# Interface edits in a minibinder against ribosome-binding factor A

The surface that this binder covers on bacterial ribosome-binding factor A spans a set of strands and loops, a helix near the N terminus and a helical stretch near the C terminus. The binder is an 88-residue helical miniprotein. All structures and effects on binding described here come from computed models of the complex, not from measurements.

Target sequence: MGSYRLSKVRELIREEASLIIQNELKDPRIGFVTVTDVKLSSDLRYAQIFVSILEDKEKRKQTLEGLKSATPYIRKEIGKRIKLRYAPEIRITFDKSLESKTKLIKLLGSLH

Starting binder sequence: MKRAKILLIALHALEYLEFMARRAKNKKKARKFAKAFKKILKKVLKFAESNDEEIFHELYESVTSELKGVKNKRIKKLRKKAKKILKQ

The two are predicted to dock like this:
Amino acid sequence: MGSYRLSKVRELIREEASLIIQNELKDPRIGFVTVTDVKLSSDLRYAQIFVSILEDKEKRKQTLEGLKSATPYIRKEIGKRIKLRYAPEIRITFDKSLESKTKLIKLLGSLH
Amino acid sequence: MKRAKILLIALHALEYLEFMARRAKNKKKARKFAKAFKKILKKVLKFAESNDEEIFHELYESVTSELKGVKNKRIKKLRKKAKKILKQ
């Protein structure tokens, strides 16, 4: 029962974070962002949102700065949309997994 | 670097197509997103078997043609990014 509620809340946060971050932020520093994962603490007080950024190094840095500035807004919107009494504290973290998969795929293709 | 960039665009497209398929309003939209996902994934896997120039161009063509058929603002941006890579 507890793990079901945790899993359900994490899923809702991922859906709403994805909508907000990918479609709704208007800061011009924010480039092309894809939400790849969400991790939620067992007490529902902390949510880590993992993002991949399809931009060059300079624009990626600007994007992370814009996302950091938007964090209070993202937290407020998530809490409102999923109707939590207290919105979890939000931390946005750069996720290298898609870039790592790209490197692996290239390596595998070159071996054959 | 064009190969790495097209691959990364394809991986971002796969993530978003999955997200859109899961939340699609009806089965017709869900099938459209899933069809694009499957076709692009097939070419990514083929590229992982061999990354020669012909297979790379098949991947590029798959990404650009499949994303063209999907009516979505983010998908249009991904397609535009892919086309820009080959113009450089």

Binder helix 1 initially runs across the site, from target Lys106 past Leu54 and Thr34 to target Glu15. The end of helix 2 meets target Gly109, and helix 4 covers target Phe32. Each trial edits the best design so far and is compared with it.

## Helix 4 beside target Phe32

Trial 1 combines R74I and K81T, and predicted affinity is essentially unchanged. Binder Arg74 hydrogen-bonds to target Thr34 and the backbone of Gln22 and Val33, whereas isoleucine simply rests against target Gln22, Asn23 and Phe32. Binder Thr81 keeps the lysine's contacts with target Phe32 and Leu54 but loses its salt bridge to Glu55. Neither edit is kept.

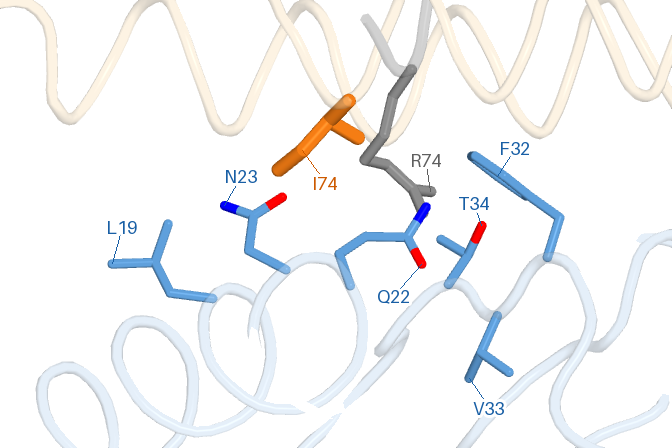
R74I near target Gln22, Asn23 and Phe32, with the old side chain gray, the new one orange and target residues blue. Throughout, dashed lines are the polar contacts of just the one model drawn; a bond that most other predictions lack is treated as absent in the text.

In trial 2, R74Q makes no appreciable difference to the calculation and is set aside. Glutamine still bonds to the backbone of target Gln22 and touches Phe32, suggesting that the arginine's further bonds bring little net benefit.

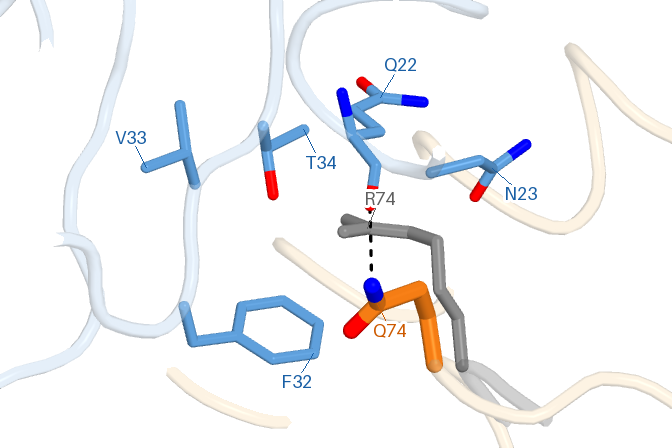
R74Q beside target Gln22, Phe32, Val33 and Thr34.

## The target's C-terminal region

Trial 3 pairs L7E with H12E and is strongly disfavored. On helix 1, binder Leu7 lies against target Thr102, Ile105 and Lys106, while binder His12 hydrogen-bonds to target Thr34 and Ser52 and touches Ile53, Leu54 and Leu98. The variant cannot be placed reliably. Burying carboxylates in these partly nonpolar surroundings is probably costly, although neither edit can be blamed individually.

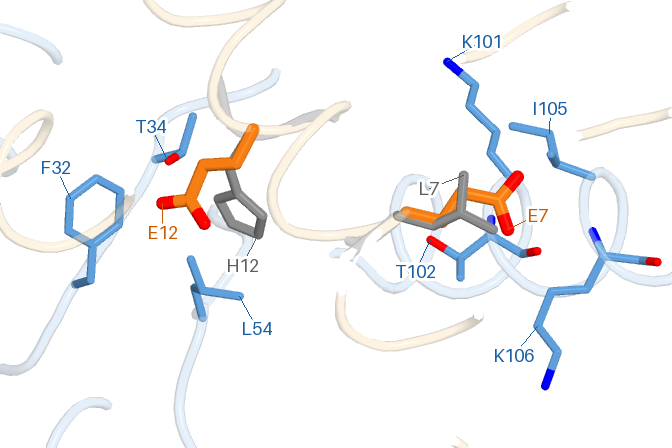
L7E and H12E laid onto the earlier pose, near target Thr34, Leu54, Thr102 and Ile105.

Predicted affinity also falls sharply with L7F in trial 4. The leucine's fit against the target helix gives way to an uncertain binding arrangement. Phenylalanine is still hydrophobic, so its size or shape may be the difficulty.

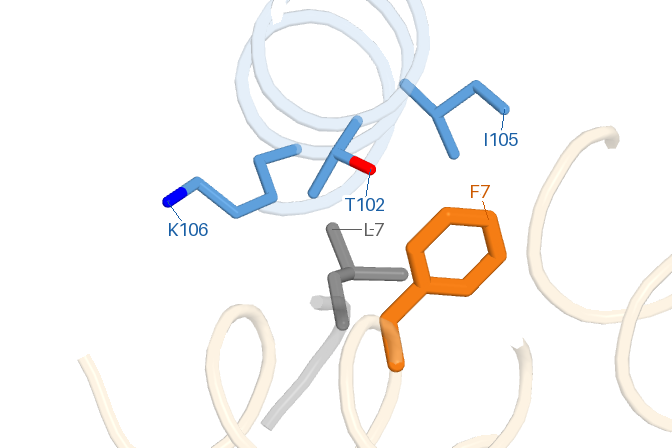
L7F beside target Thr102, Ile105 and Lys106.

Trial 5, N51L, is expected to reduce affinity greatly. Binder Asn51 sits in the loop after helix 2, against target Gly109, and the variant yields no dependable complex. Asparagine often supports turns that leucine suits poorly, which may matter here. The starting design remains the best so far.

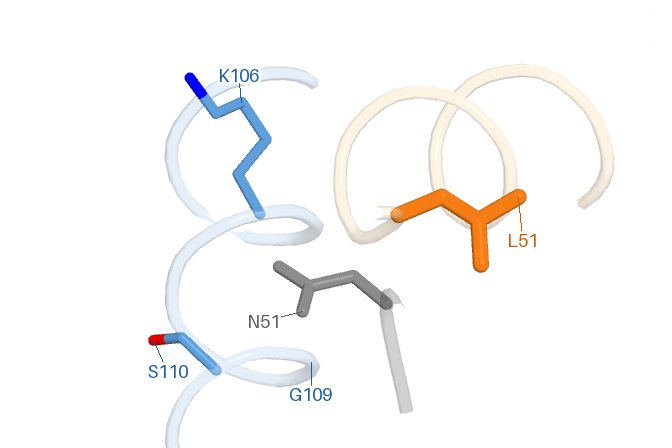
N51L laid onto the earlier pose, near target Lys106, Gly109 and Ser110.

## The target's N-terminal helix and neighboring strand

The calculation favors R23I in trial 6, and the edit is carried forward. Binder Arg23, late in helix 1, forms a salt bridge with target Glu15 and touches Leu19. Isoleucine instead lies against that glutamate, and binder Arg74 loses its bond to target Thr34. Compact nonpolar contact may be worth more here than an ion pair that competes with water.

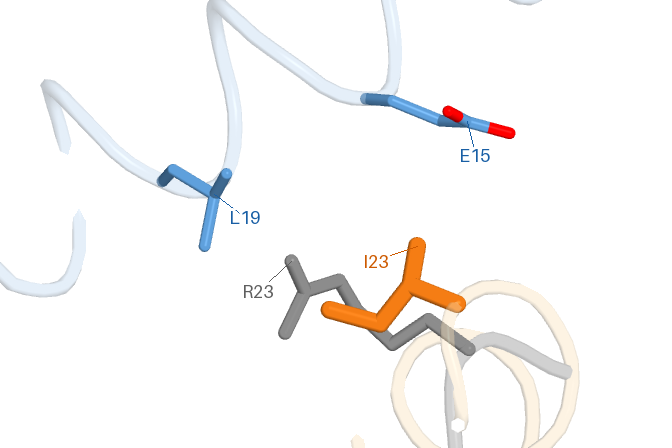
R23I beside target Glu15 and Leu19.

With E15Y in trial 7, predicted affinity drops steeply. Binder Glu15, midway along helix 1, pairs with target Arg14 and touches Thr34 and Leu98. The tyrosine variant has no well-defined placement, plausibly because a bulky neutral ring replaces a complementary charge.

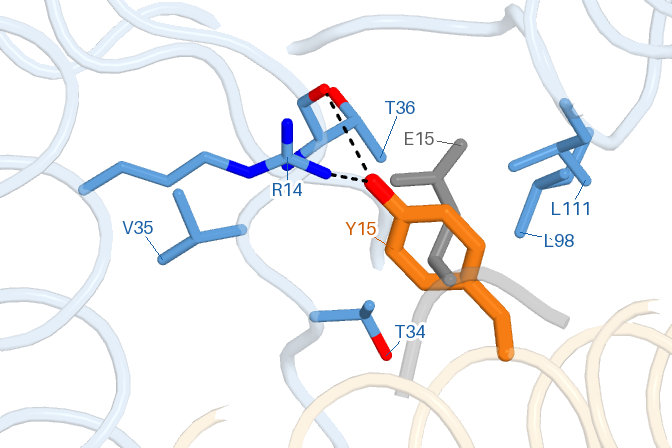
E15Y among target Arg14, Thr34, Thr36 and Leu98.

Trial 8, Y16N, is expected to enhance affinity and is retained. Binder Tyr16 only grazes target Gln22 and Asn23, whereas asparagine hydrogen-bonds to target Thr34. The small amide appears better matched to this polar spot.

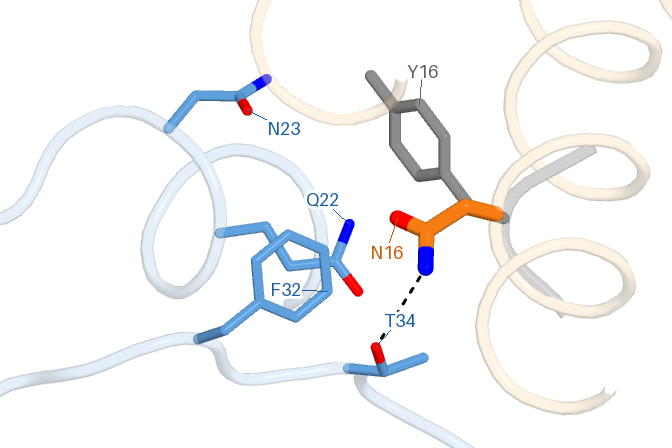
Y16N near target Gln22, Asn23 and Thr34.

Predicted affinity rises with R74G in trial 9, giving a new best design so far. Glycine gives up the arginine's bonds to the target backbone and only skims target Gln22, Asn23 and Phe32. Meanwhile, binder Asn16 gains a hydrogen bond to target Gln22, and binder His12 loses its bond to target Ser52. Binder Glu15 trades target Leu98 for Thr36, and binder Phe19 trades target Ser18 for Arg14. Since the earlier isoleucine and glutamine variants are neutral, removing the side chain entirely may be what lets helix 1 resettle, though those variants also lack binder Asn16.

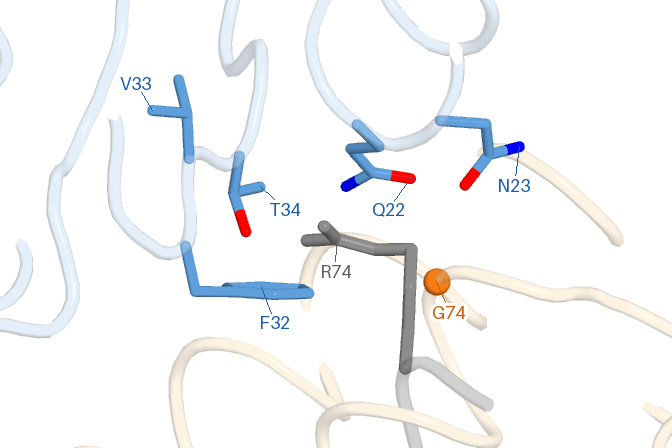
R74G beside target Gln22, Asn23 and Phe32.

Trial 10 repeats E15Y in this new background, and the calculation again strongly disfavors it. The binder glutamate now touches target Thr34 and Thr36 while still pairing with Arg14. Tyrosine once more leaves the complex unresolved, consistent with a need for that charge pair.

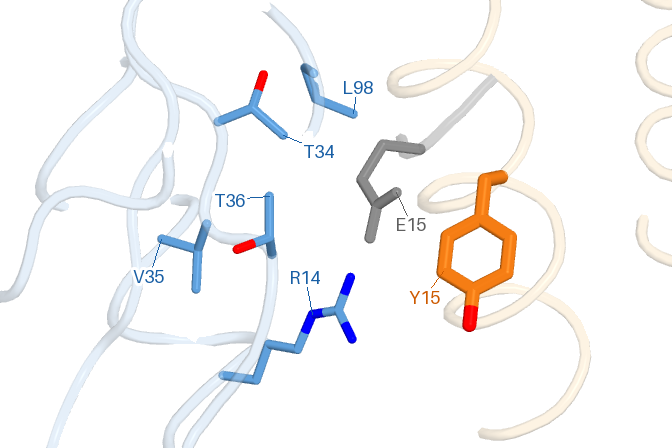
E15Y laid onto the earlier pose, near target Arg14, Thr34 and Thr36.

N16Q, in trial 11, lowers predicted affinity. Binder Asn16 bridges target Gln22 and Thr34, while glutamine bonds to and leans on the threonine alone. The extra methylene probably puts the amide out of position to serve both partners.

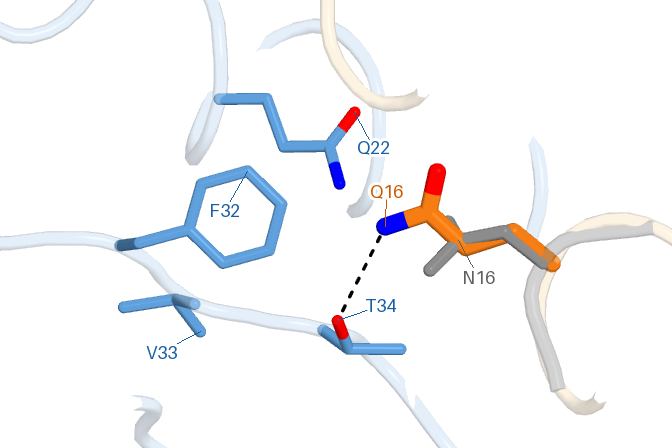
N16Q near target Gln22 and Thr34.

In trial 12, R22Q is expected to reduce affinity markedly. Binder Arg22, on helix 1, lies near the similarly charged target Arg14, yet the neutral replacement produces no trustworthy placement. The contacts do not explain this result.

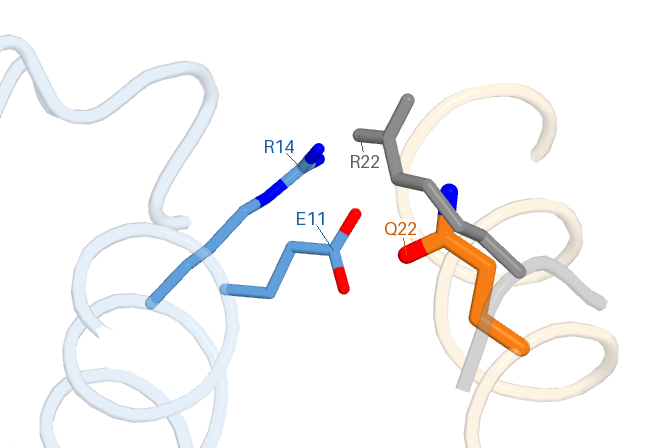
R22Q beside target Glu11 and Arg14.

## Early helix 1 and the target's Leu54 loop

Trial 13 introduces L7H, which the calculation disfavors. Binder Leu7 rests on target Thr102 and Ile105, but histidine finds no consistent partner. Binder Ala48 also loses its backbone bond to target Gly109, and binder Asn51 loses contacts with target Lys106 and Gly109. Together with the glutamate and phenylalanine variants, this suggests that a well-fitted aliphatic side chain holds this edge in place.

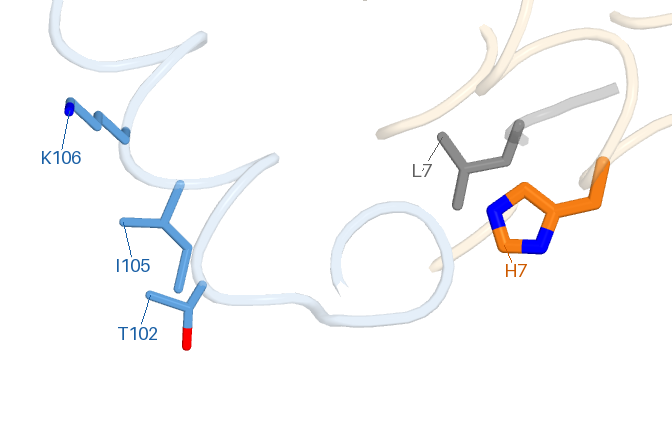
L7H beside target Thr102, Ile105 and Lys106.

Trial 14 combines L8S and K81R, and predicted affinity rises, so both are kept. Binder Leu8 contacts target Leu54, Leu98 and Glu99, whereas serine merely brushes target Leu54 and Thr102. On helix 4, binder Arg81 preserves the salt bridge to target Glu55 and exchanges the lysine's packing against target Phe32 and Leu54 for a hydrogen bond to the Leu54 backbone. Binder Leu7 also regains target Lys106, while binder Leu11 leaves target Leu98. The new bond may help, but the effects of the edits cannot be separated.

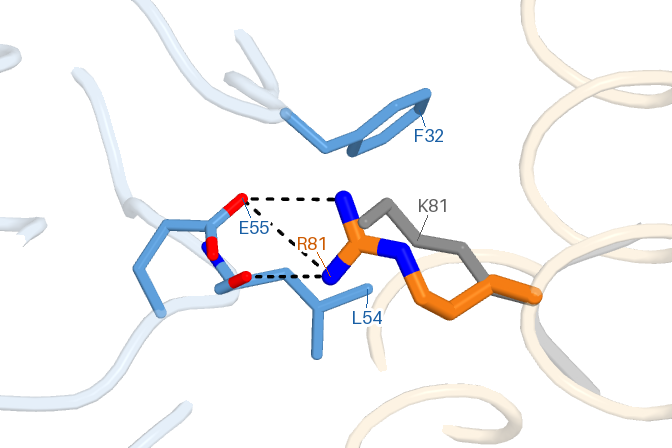
K81R near target Phe32, Leu54 and Glu55.

## The target helix from Glu11 to Asn23

The reversal I23R in trial 15 is heavily disfavored. Binder Ile23 sits against target Glu11 and Glu15, and restoring arginine makes the binding arrangement uncertain. As in trial 6, these glutamates seem better served by nonpolar packing than by an opposite charge at this position.

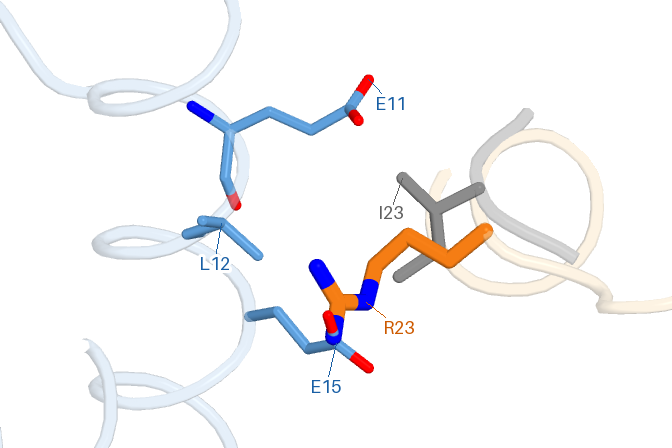
I23R laid onto the earlier pose, near target Glu11, Leu12 and Glu15.

Predicted affinity falls with F19I in trial 16. The ring of binder Phe19 spans target Glu11, Arg14 and Glu15, while isoleucine touches target Arg14 and Ser18. New contacts appear, including a salt bridge from binder Glu18 to target Arg14, but binder Ile9, Glu15 and Ile23 part from target Leu54, Thr36 and Glu11, respectively. The broad ring may seat helix 1 better across the long target side chains.

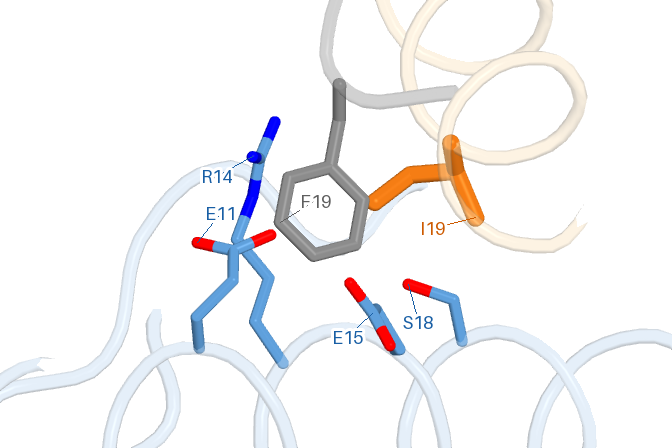
F19I among target Glu11, Arg14, Glu15 and Ser18.

Trial 17, G74R, is expected to reduce affinity substantially. Arginine recovers its bonds to target Thr34 and the backbone of Gln22 and Val33, and binder His12 again bonds to target Ser52. However, binder Asn16 loses its bond to target Gln22, and binder Leu7 and Leu11 withdraw from target Lys106 and Ile105, respectively. The local gains apparently come at the expense of helix 1.

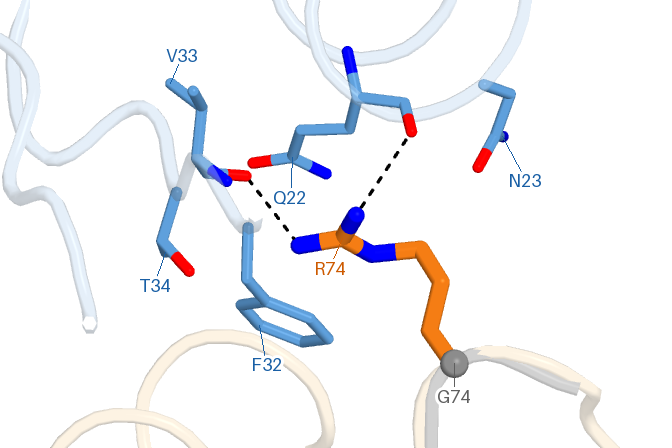
G74R near target Gln22, Phe32, Val33 and Thr34, with the old binder laid onto the new pose.

Trial 18 joins R22K to G74R, and predicted affinity falls far below that of the best design so far. Binder Lys22 forms a salt bridge with target Glu11, replacing an arginine close to target Arg14, and binder Arg74 again bonds to the target backbone. Despite some other gains, binder Glu15 loses target Arg14 and Thr36, and binder Asn16 loses its bond to target Gln22. Trial 17 shows that G74R alone can cause a large decline, so the effect of R22K remains unclear.

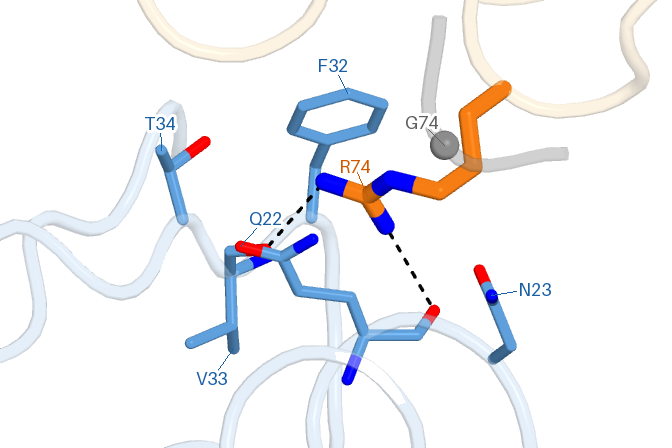
G74R beside target Gln22, Phe32 and Val33.

## The whole interface

The best design overall comes from trial 14 and carries L8S, Y16N, R23I, R74G and K81R. The calculation strongly favors it over the start and models its interface with confidence.

Final binder sequence: MKRAKILSIALHALENLEFMARIAKNKKKARKFAKAFKKILKKVLKFAESNDEEIFHELYESVTSELKGVKNKGIKKLRKRAKKILKQ

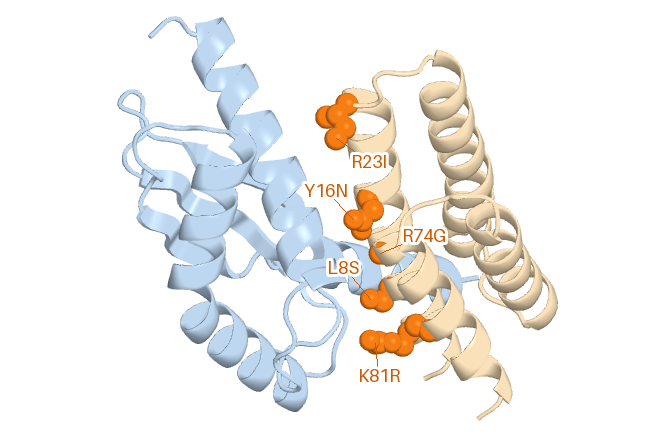
The final complex, with the target pale blue, the binder pale orange and side chains that differ from the start as orange spheres.

The predictions favor an interface carried by binder helix 1. At one end, they favor binder Leu7 against target Thr102 and Ile105, with loop residue Asn51 of the binder beside target Gly109. In the middle, they favor binder Glu15 opposite target Arg14 and the short amide of binder Asn16 between target Gln22 and Thr34. Binder His12 also bonds to that threonine, though it is never edited alone. At the other end, the calculation prefers aromatic Phe19 and aliphatic Ile23 on the binder over the target's charged helix, along with binder Arg22 for reasons that remain unclear.

On helix 4, the predictions favor glycine at position 74 and, in combination with Ser8 on helix 1, arginine at position 81 facing target Leu54 and Glu55. They disfavor rings at binder positions 7 and 15, glutamates at 7 and 12 together, a longer amide at 16, leucine at 51, and arginine at 23 or 74, even where it offers additional polar bonds.